# Substitutions in a minibinder against a Mycobacterium marinum AMP-binding enzyme

The target is an AMP-binding enzyme from Mycobacterium marinum, or possibly one domain of it.

Target sequence: QYLGRADEQVKIRGYRIECGEVTAALTALDGVEQAIVIARDDTPGQPRLVAYYTTTSGTRLDTTDIRTSLSQVLPPYMVPAAFIEIDQLPL

Starting binder sequence: SRLARIVEEIIRLLEDIIRAFEREGDREGAQLIKDNLRVVERILRLVRQTSDPAKLRFNMRNLIKILKNVRKLVSSQFFGRIDRLIEMIRRQ

The predicted pose of the binder on its target:
Amino acid sequence: QYLGRADEQVKIRGYRIECGEVTAALTALDGVEQAIVIARDDTPGQPRLVAYYTTTSGTRLDTTDIRTSLSQVLPPYMVPAAFIEIDQLPL
Amino acid sequence: SRLARIVEEIIRLLEDIIRAFEREGDREGAQLIKDNLRVVERILRLVRQTSDPAKLRFNMRNLIKILKNVRKLVSSQFFGRIDRLIEMIRRQ
Repeated sequence: QYLGRADEQVKIRGYRIECGEVTAALTALDGVEQAIVIARDDTPGQPRLVAYYTTTSGTRLDTTDIRTSLSQVLPPYMVPAAFIEIDQLPL
Repeated sequence: SRLARIVEEIIRLLEDIIRAFEREGDREGAQLIKDNLRVVERILRLVRQTSDPAKLRFNMRNLIKILKNVRKLVSSQFFGRIDRLIEMIRRQ
């Protein structure tokens, strides 16, 4: 297990966020096969949500469309700051 | 509404699945289902608050995908209930 599980609760800008809920909402979108959402602190003192995801075969997803779709289900503070498409999630 | 009642049945299904994972001592499985339950609960609130057909149709697709994702995680004892709920959503 090389990435943390997305089942941790994190605090970002005063909001307590369940990363697993964001992961579940992301995997519920058409075209998303697998996803994991984690909190990263790449900028000191400013943790942010980063989504890593794979797509179903033959699908292309625009990051803007993913954000728009998530915003229809999740409040703004739960929508990840960055979306990174990868070939395969490490399990 | 009819869709809201379907979503309430999905919630009951997910709660039953969580209990099944807990009885088996499978904490990770239970947590995966709890994460999906939180999303379904948000969808229920949205369904109760809006009559916008585009928002309702979008969330019906999300519910179907959630049910399919859950199906991959659970024992076959739940397949009949899952498949029926998917069909009920499609009829809306």

Every structure and binding outcome here is a computer prediction, and none has been measured.

## Mutant 1: Q31Y, D35N, K65L

Together, Q31Y, D35N and K65L rank far worse than the starting design. The mutant cannot be placed reliably on the target. Originally, on binder helix 2, Q31 makes no lasting contact and D35 rests against target G20. K65, on helix 3, hydrogen-bonds to the backbone of target T27, L29 and V32. Leucine cannot make those bonds, so K65L is a suspect, though it is not tested alone.

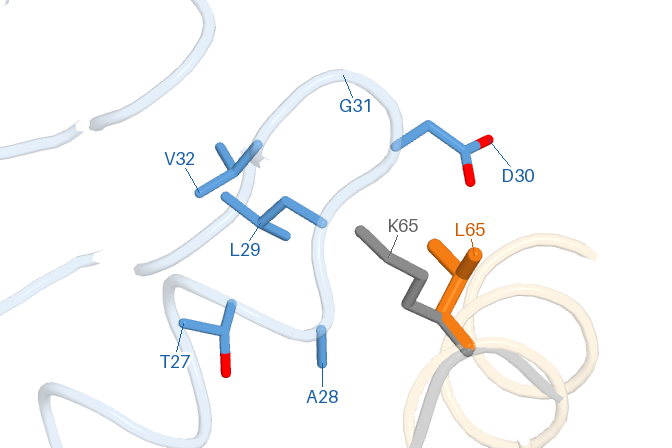
K65L overlaid on the earlier pose near target T27, A28, L29 and V32, with the old side chain gray, the new one orange and target residues blue. These views use one predicted model apiece and draw its polar contacts as dashes; the description keeps to bonds found in a majority of the models.

## Mutant 2: D35L, R42M, F58H

The combination of D35L, R42M and F58H is predicted to impair binding severely. No dependable pose emerges. Besides D35 at target G20, it replaces R42 on helix 2, which forms a salt bridge with target E21, and F58 on helix 3, which lies against target S69 and Q72. Any of them could be responsible.

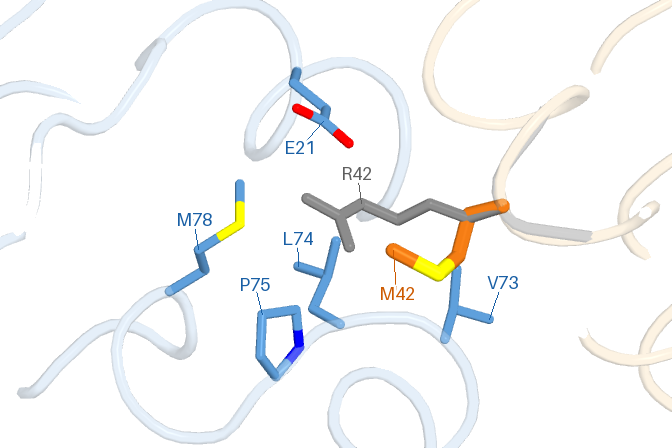
R42M superimposed on the earlier pose, with target E21, V73 and P75.

## Mutant 3: N36Y

With N36Y alone, the binder is predicted to bind much more weakly. N36, on helix 2, only grazes target A24, yet the tyrosine mutant has no convincing bound position. I suspect there is too little room for a ring here.

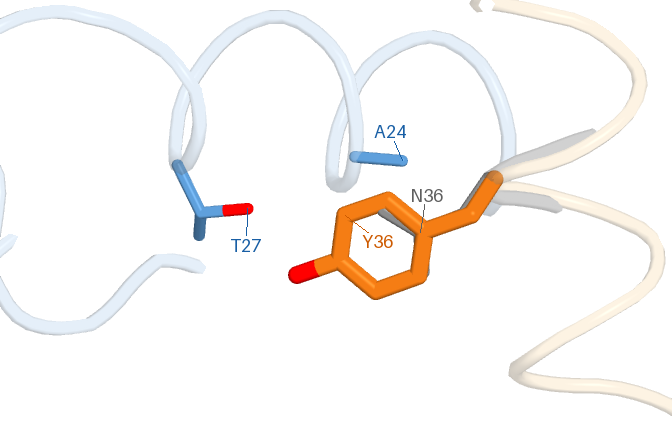
N36Y overlaid on the earlier pose beside target A24 and T27.

## Mutant 4: R42M

R42M by itself ranks far worse. The arginine pairs with target E21 while lying along V73 and P75, and without it the docking becomes uncertain. Methionine offers a long nonpolar chain but no charge, which suggests that the salt bridge matters. This substitution could be enough to explain mutant 2.

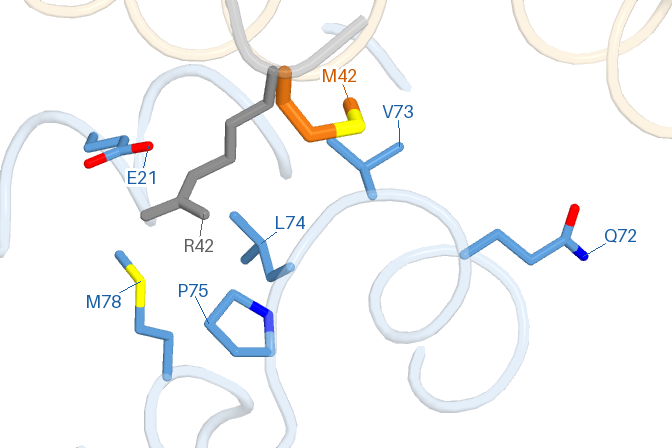
R42M set onto the earlier pose among target E21, V73, P75 and M78.

## Mutant 5: F58N

F58N is predicted to impair binding greatly. The phenylalanine covers S69 and Q72 on a target helix, and the mutant finds no reliable pose. Although both target residues are polar, they seem better served by a broad nonpolar face than by a small amide.

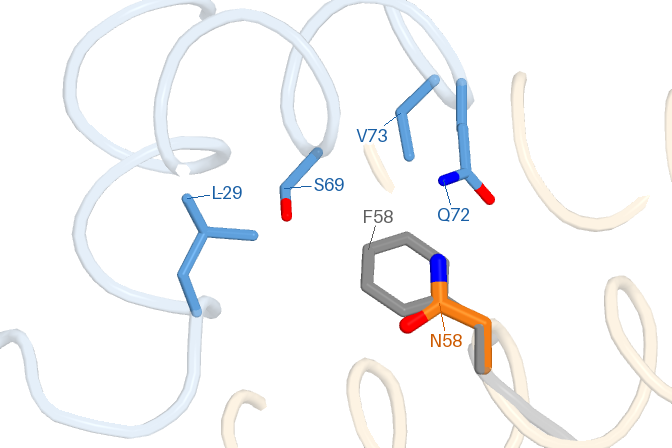
F58N overlaid on the earlier pose near target L29, S69, Q72 and V73.

## Mutant 6: L32I

L32I ranks far better than the starting design and becomes the working design. Neither leucine nor isoleucine at this helix 2 position keeps contact with the target, so the contacts do not explain the gain. Branching closer to the backbone may change how the binder's own helices fit together, but that is conjecture.

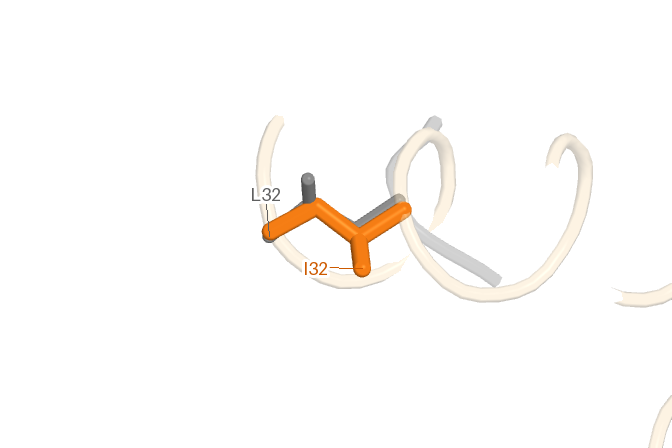
L32I, with no target residue near enough to be drawn.

## Mutant 7: N36L, F58N, N62Y

Adding N36L, F58N and N62Y to the working design gives much weaker predicted binding. The complex is no longer well defined. Beforehand, N36 skims target A24, N62 on helix 3 skims A28 and L29, and F58 reaches L29 as well as S69 and Q72. F58N was already damaging alone, so we learn little about its companions.

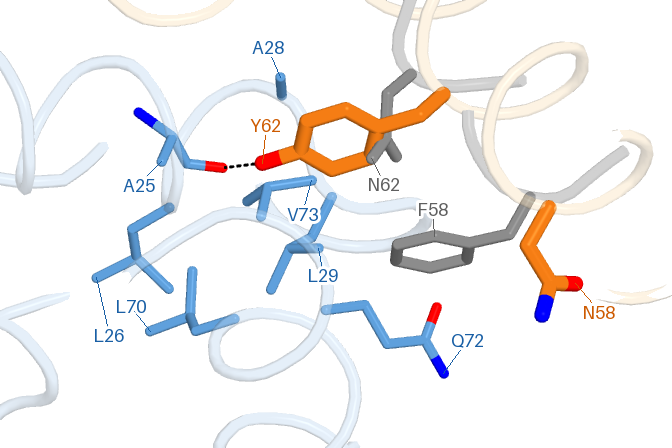
N62Y and F58N with target residues including A25, A28, L29, Q72 and V73.

## Mutant 8: R61E, I66A, N69L

R61E, I66A and N69L, all on helix 3, together rank far worse. No trustworthy pose remains. Glutamate reverses the charge of R61, which forms a salt bridge with target D30. Alanine shortens the side chain resting on target A28, and leucine cannot reproduce the hydrogen bond from N69 to the target's T27 backbone. Each is a plausible cost, and I cannot separate them.

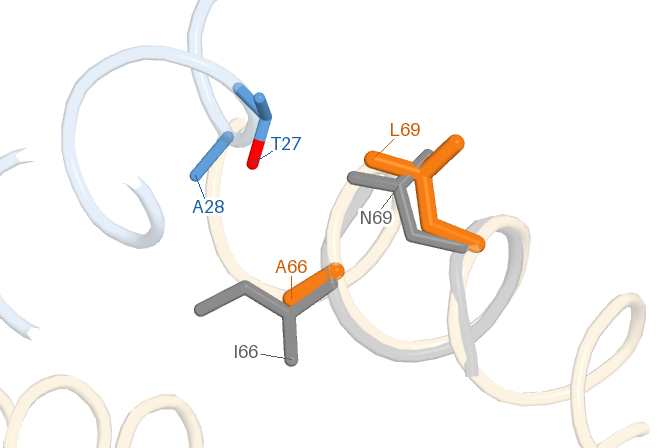
N69L and I66A superimposed on the earlier pose next to target T27 and A28.

## Mutant 9: L46S

L46S is predicted to weaken binding sharply. L46, on helix 2, lightly brushes target Q72 and V73, whereas serine holds no contact, and binder F58 now meets V73. The penalty is large for so light a touch, so leucine may also support the binder's helix or shelter neighboring contacts.

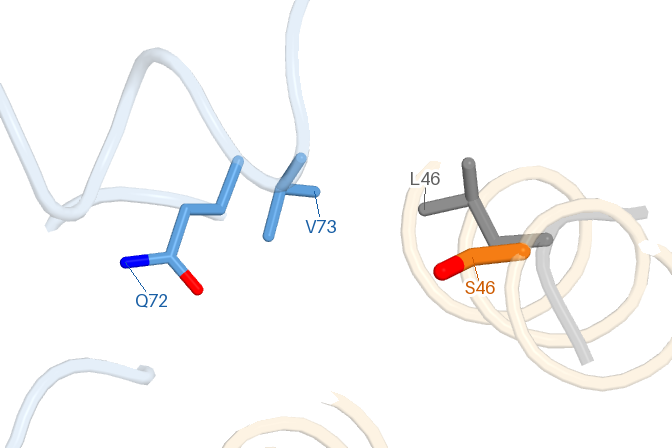
L46S beside target Q72 and V73.

## Mutant 10: D35G

The D35G mutant ranks far below the working design. Aspartate sits against target G20, while glycine makes only glancing contact with G20, E21 and A24. Binder V39 gains contact with E21, evidently without compensating. Glycine probably leaves the surface over G20 unfilled and loosens helix 2.

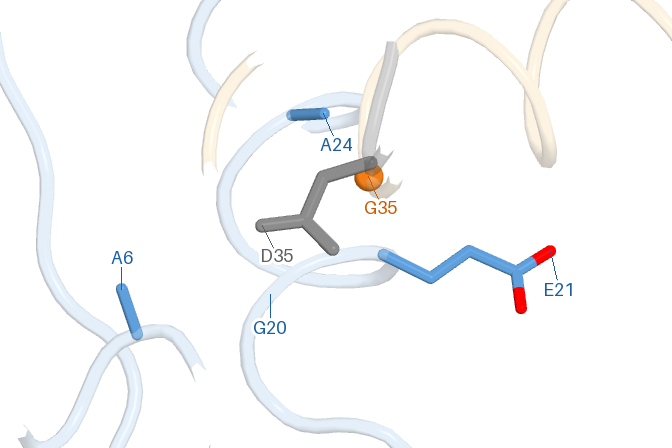
D35G near target G20, E21 and A24.

## Mutant 11: Q31E

Q31E is predicted to impair binding heavily. In the working design, Q31 now lies against D7 in a target loop, and with glutamate the pose becomes unreliable. The two side chains have nearly the same shape, so repulsion from D7 is the natural inference.

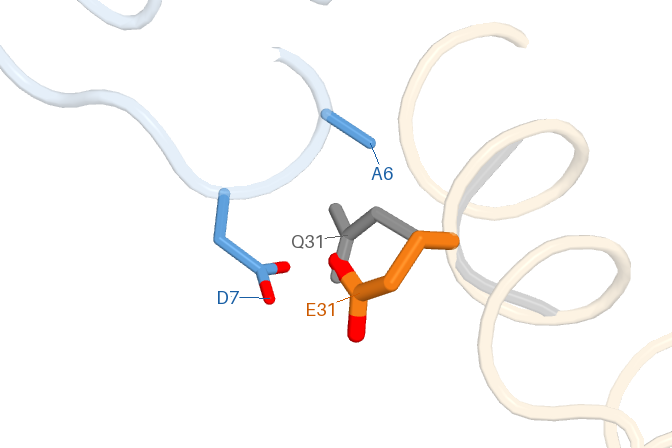
Q31E overlaid on the earlier pose by target A6 and D7.

## Mutant 12: N36P

With N36P, the design ranks far worse. Proline actually makes fuller contact with target A24 than asparagine does, so lost contact is not the explanation. It lacks a backbone NH and probably distorts helix 2. Tyrosine also fared badly here, perhaps for a different reason.

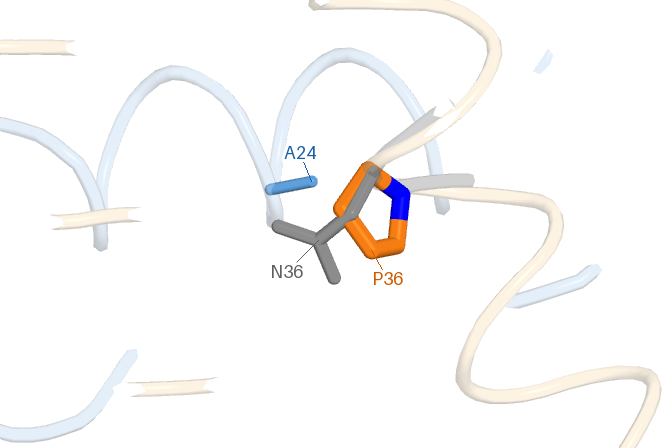
N36P next to target A24.

## Mutant 13: Q31R, D35N, I66M

Q31R, D35N and I66M together are predicted to improve binding, and all three join L32I in the working design. Each keeps its target partner: R31 meets D7, N35 meets G20 and M66 meets A28. Elsewhere, binder V39 gains target E21, R42 gains M78 and K55 gains Q72.

Adding a positive charge and removing a negative one should suit a surface bearing D7, E18 and E21, which fits the result for Q31E. Still, R31 shows no salt bridge, and no single substitution can take the credit. D35N also appeared in mutant 1, so its effect has to be read alongside its companions.

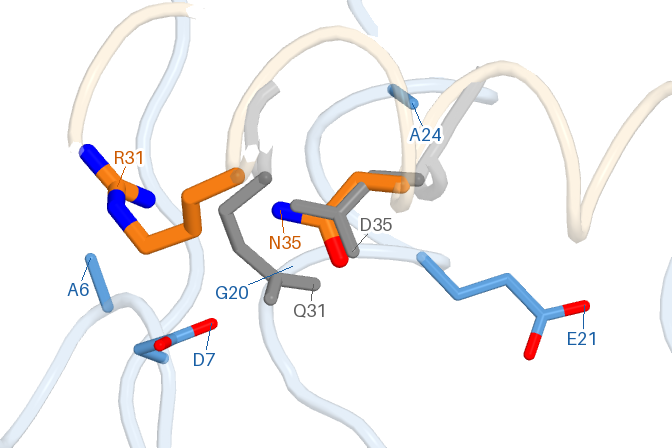
D35N and Q31R with target D7, G20, E21 and A24.

## Mutant 14: R42K, L46T, K65R

Binding is predicted to be far weaker with R42K, L46T and K65R. The mutant settles into no clear pose. Previously, R42 pairs with target E21 and touches V73, P75 and M78, L46 lies on V73, and K65 bonds to the backbone of T27, L29 and V32. Both charges survive, so the trouble may be the altered reach and shape of the basic side chains, the smaller residue at 46, or both.

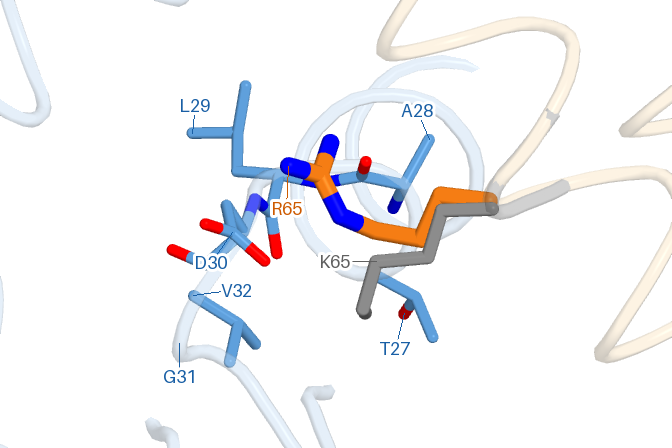
K65R set onto the earlier pose along target T27 through V32.

## Mutant 15: N62M

The N62M mutant is predicted to bind more tightly and becomes the working design. Asparagine touches only target A28, whereas methionine extends across A25, A28 and V73, linking two target helices. A flexible nonpolar chain seems well matched to this hydrophobic patch. The gain comes even though binder R42 loses target M78, K55 loses Q72, and N59 loses a hydrogen bond to the Q72 backbone.

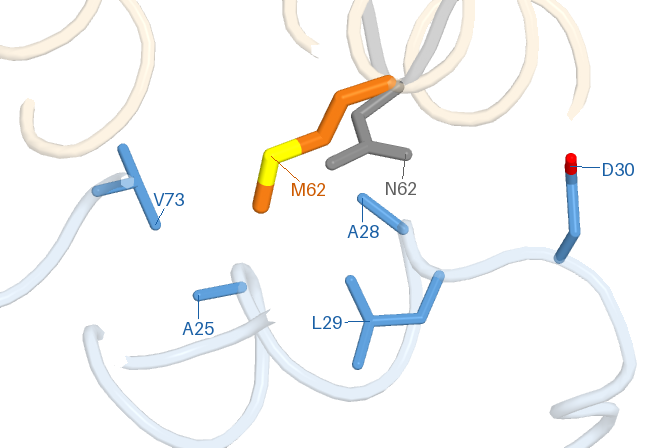
N62M among target A25, A28, L29 and V73.

## Mutant 16: L46E, M62G, K65M

L46E, M62G and K65M rank far worse as a set. The binder has no credible placement. Glutamate brings a charge to where L46 meets target V73, glycine removes the side chain spanning A25, A28 and V73, and methionine cannot replace the bonds from K65 to the T27 and V32 backbone. All three could contribute.

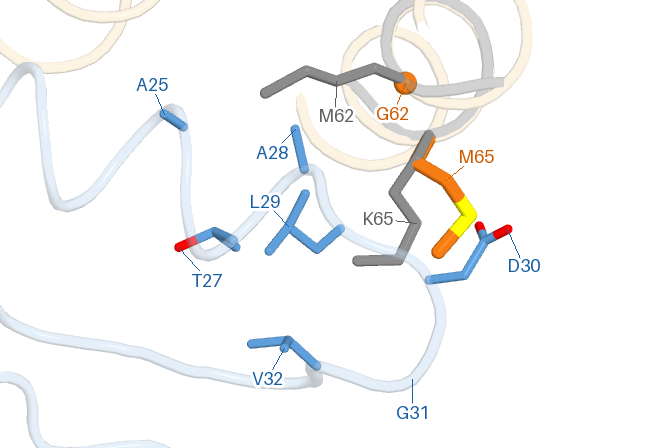
K65M and M62G overlaid on the earlier pose near target A25, T27, A28 and V32.

## Mutant 17: I43F, L46K, N69M

Combining I43F, L46K and N69M is predicted to impair binding substantially. The pose is again unresolved. I43, on helix 2, just reaches target V73, and L46 rests against it, so the mutant adds bulk and charge around one valine. Methionine also gives up the hydrogen bond from N69 to the target's T27 backbone. Which change matters most is unclear.

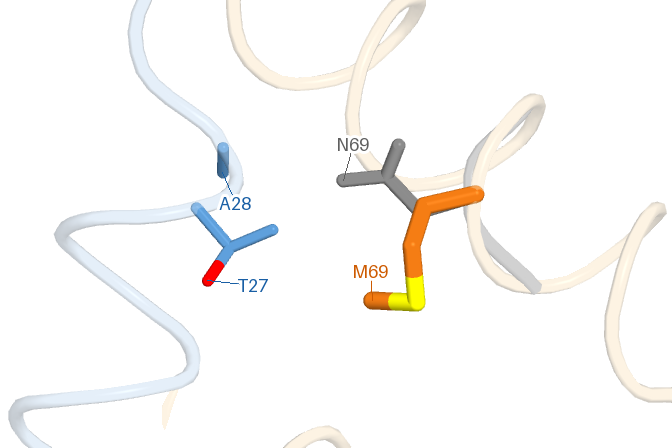
N69M superimposed on the earlier pose beside target T27 and A28.

## Mutant 18: R42I

R42I ranks much worse than the working design. Arginine pairs with target E21 and leans on P75, while isoleucine yields no reliable complex. As with methionine, a nonpolar side chain leaves E21 without its partner, strengthening the case for the salt bridge.

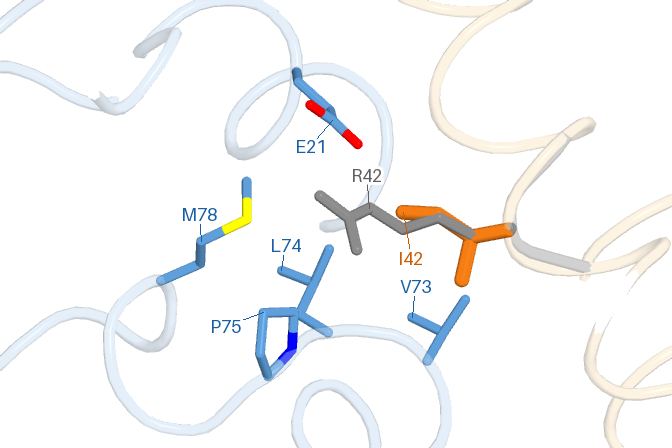
R42I overlaid on the earlier pose with target E21, V73 and P75.

## Mutant 19: N35K, F58A, M66I

The mutant carrying N35K, F58A and M66I is predicted to bind more weakly, so the working design stands. N35 touches target G20 and E21, whereas lysine keeps G20 and forms a salt bridge with E18. Alanine at 58 merely brushes Q72, giving up L29 and S69, and isoleucine at 66 still meets A28. Binder K65 gains a bond to the target's L29 backbone, but R38 loses its packing against E18, R42 against P75 and M62 against A25.

The missing ring may outweigh the new salt bridge, although neither is isolated. The setback is milder than with F58N, so the ring is not needed for a defined pose in every background.

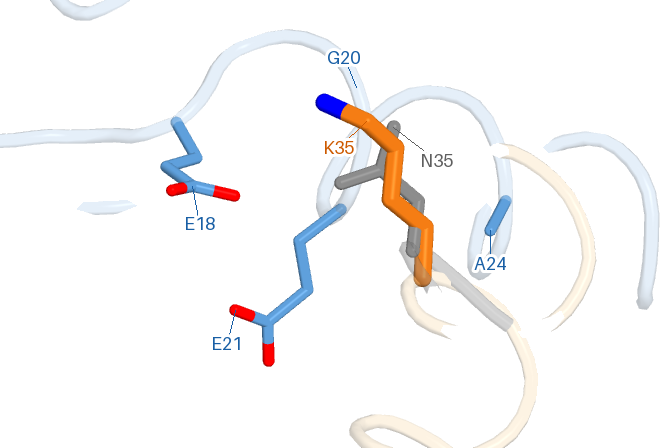
N35K near target E18, G20, E21 and A24.

## What this target wants from a binder

The best design is mutant 15, which carries Q31R, L32I, D35N, N62M and I66M. It ranks far better than the start, and its interface is predicted with confidence.

Final binder sequence: SRLARIVEEIIRLLEDIIRAFEREGDREGARIIKNNLRVVERILRLVRQTSDPAKLRFNMRMLIKMLKNVRKLVSSQFFGRIDRLIEMIRRQ

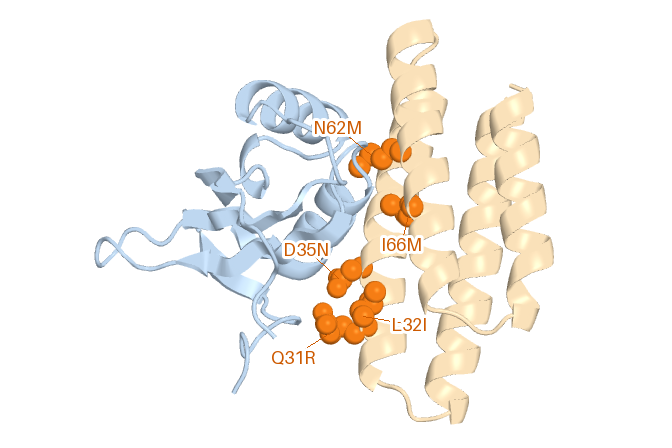
The whole final complex, with the target pale blue, the binder pale orange and the side chains that differ from the start as orange spheres.

Along binder helix 2, the predictions favor basic or neutral side chains facing the target's acidic residues. R42 has the clearest support, forming a salt bridge with target E21 while resting on P75. R31 at target D7 and N35 at G20 and E21 are favored as part of a group with M66. Binder R38, against E18 and E21, and V39, against E21, A24 and A25, are never varied.

Across the target's two helices, the predictions favor nonpolar coverage: binder M62 over A25, A28 and V73, F58 over L29, S69 and Q72, L46 on V73, and M66 on A28. Binder K65 and N69 donate hydrogen bonds to the target backbone around T27 and V32. They seem worth keeping, though they are changed only in combination. Away from the contacts, isoleucine at binder position 32 is strongly favored for reasons that remain unexplained.

In the binder, the predictions argue against an acid at 31, glycine at 35, tyrosine or proline at 36, nonpolar replacements for R42, and small polar residues at 46 or 58.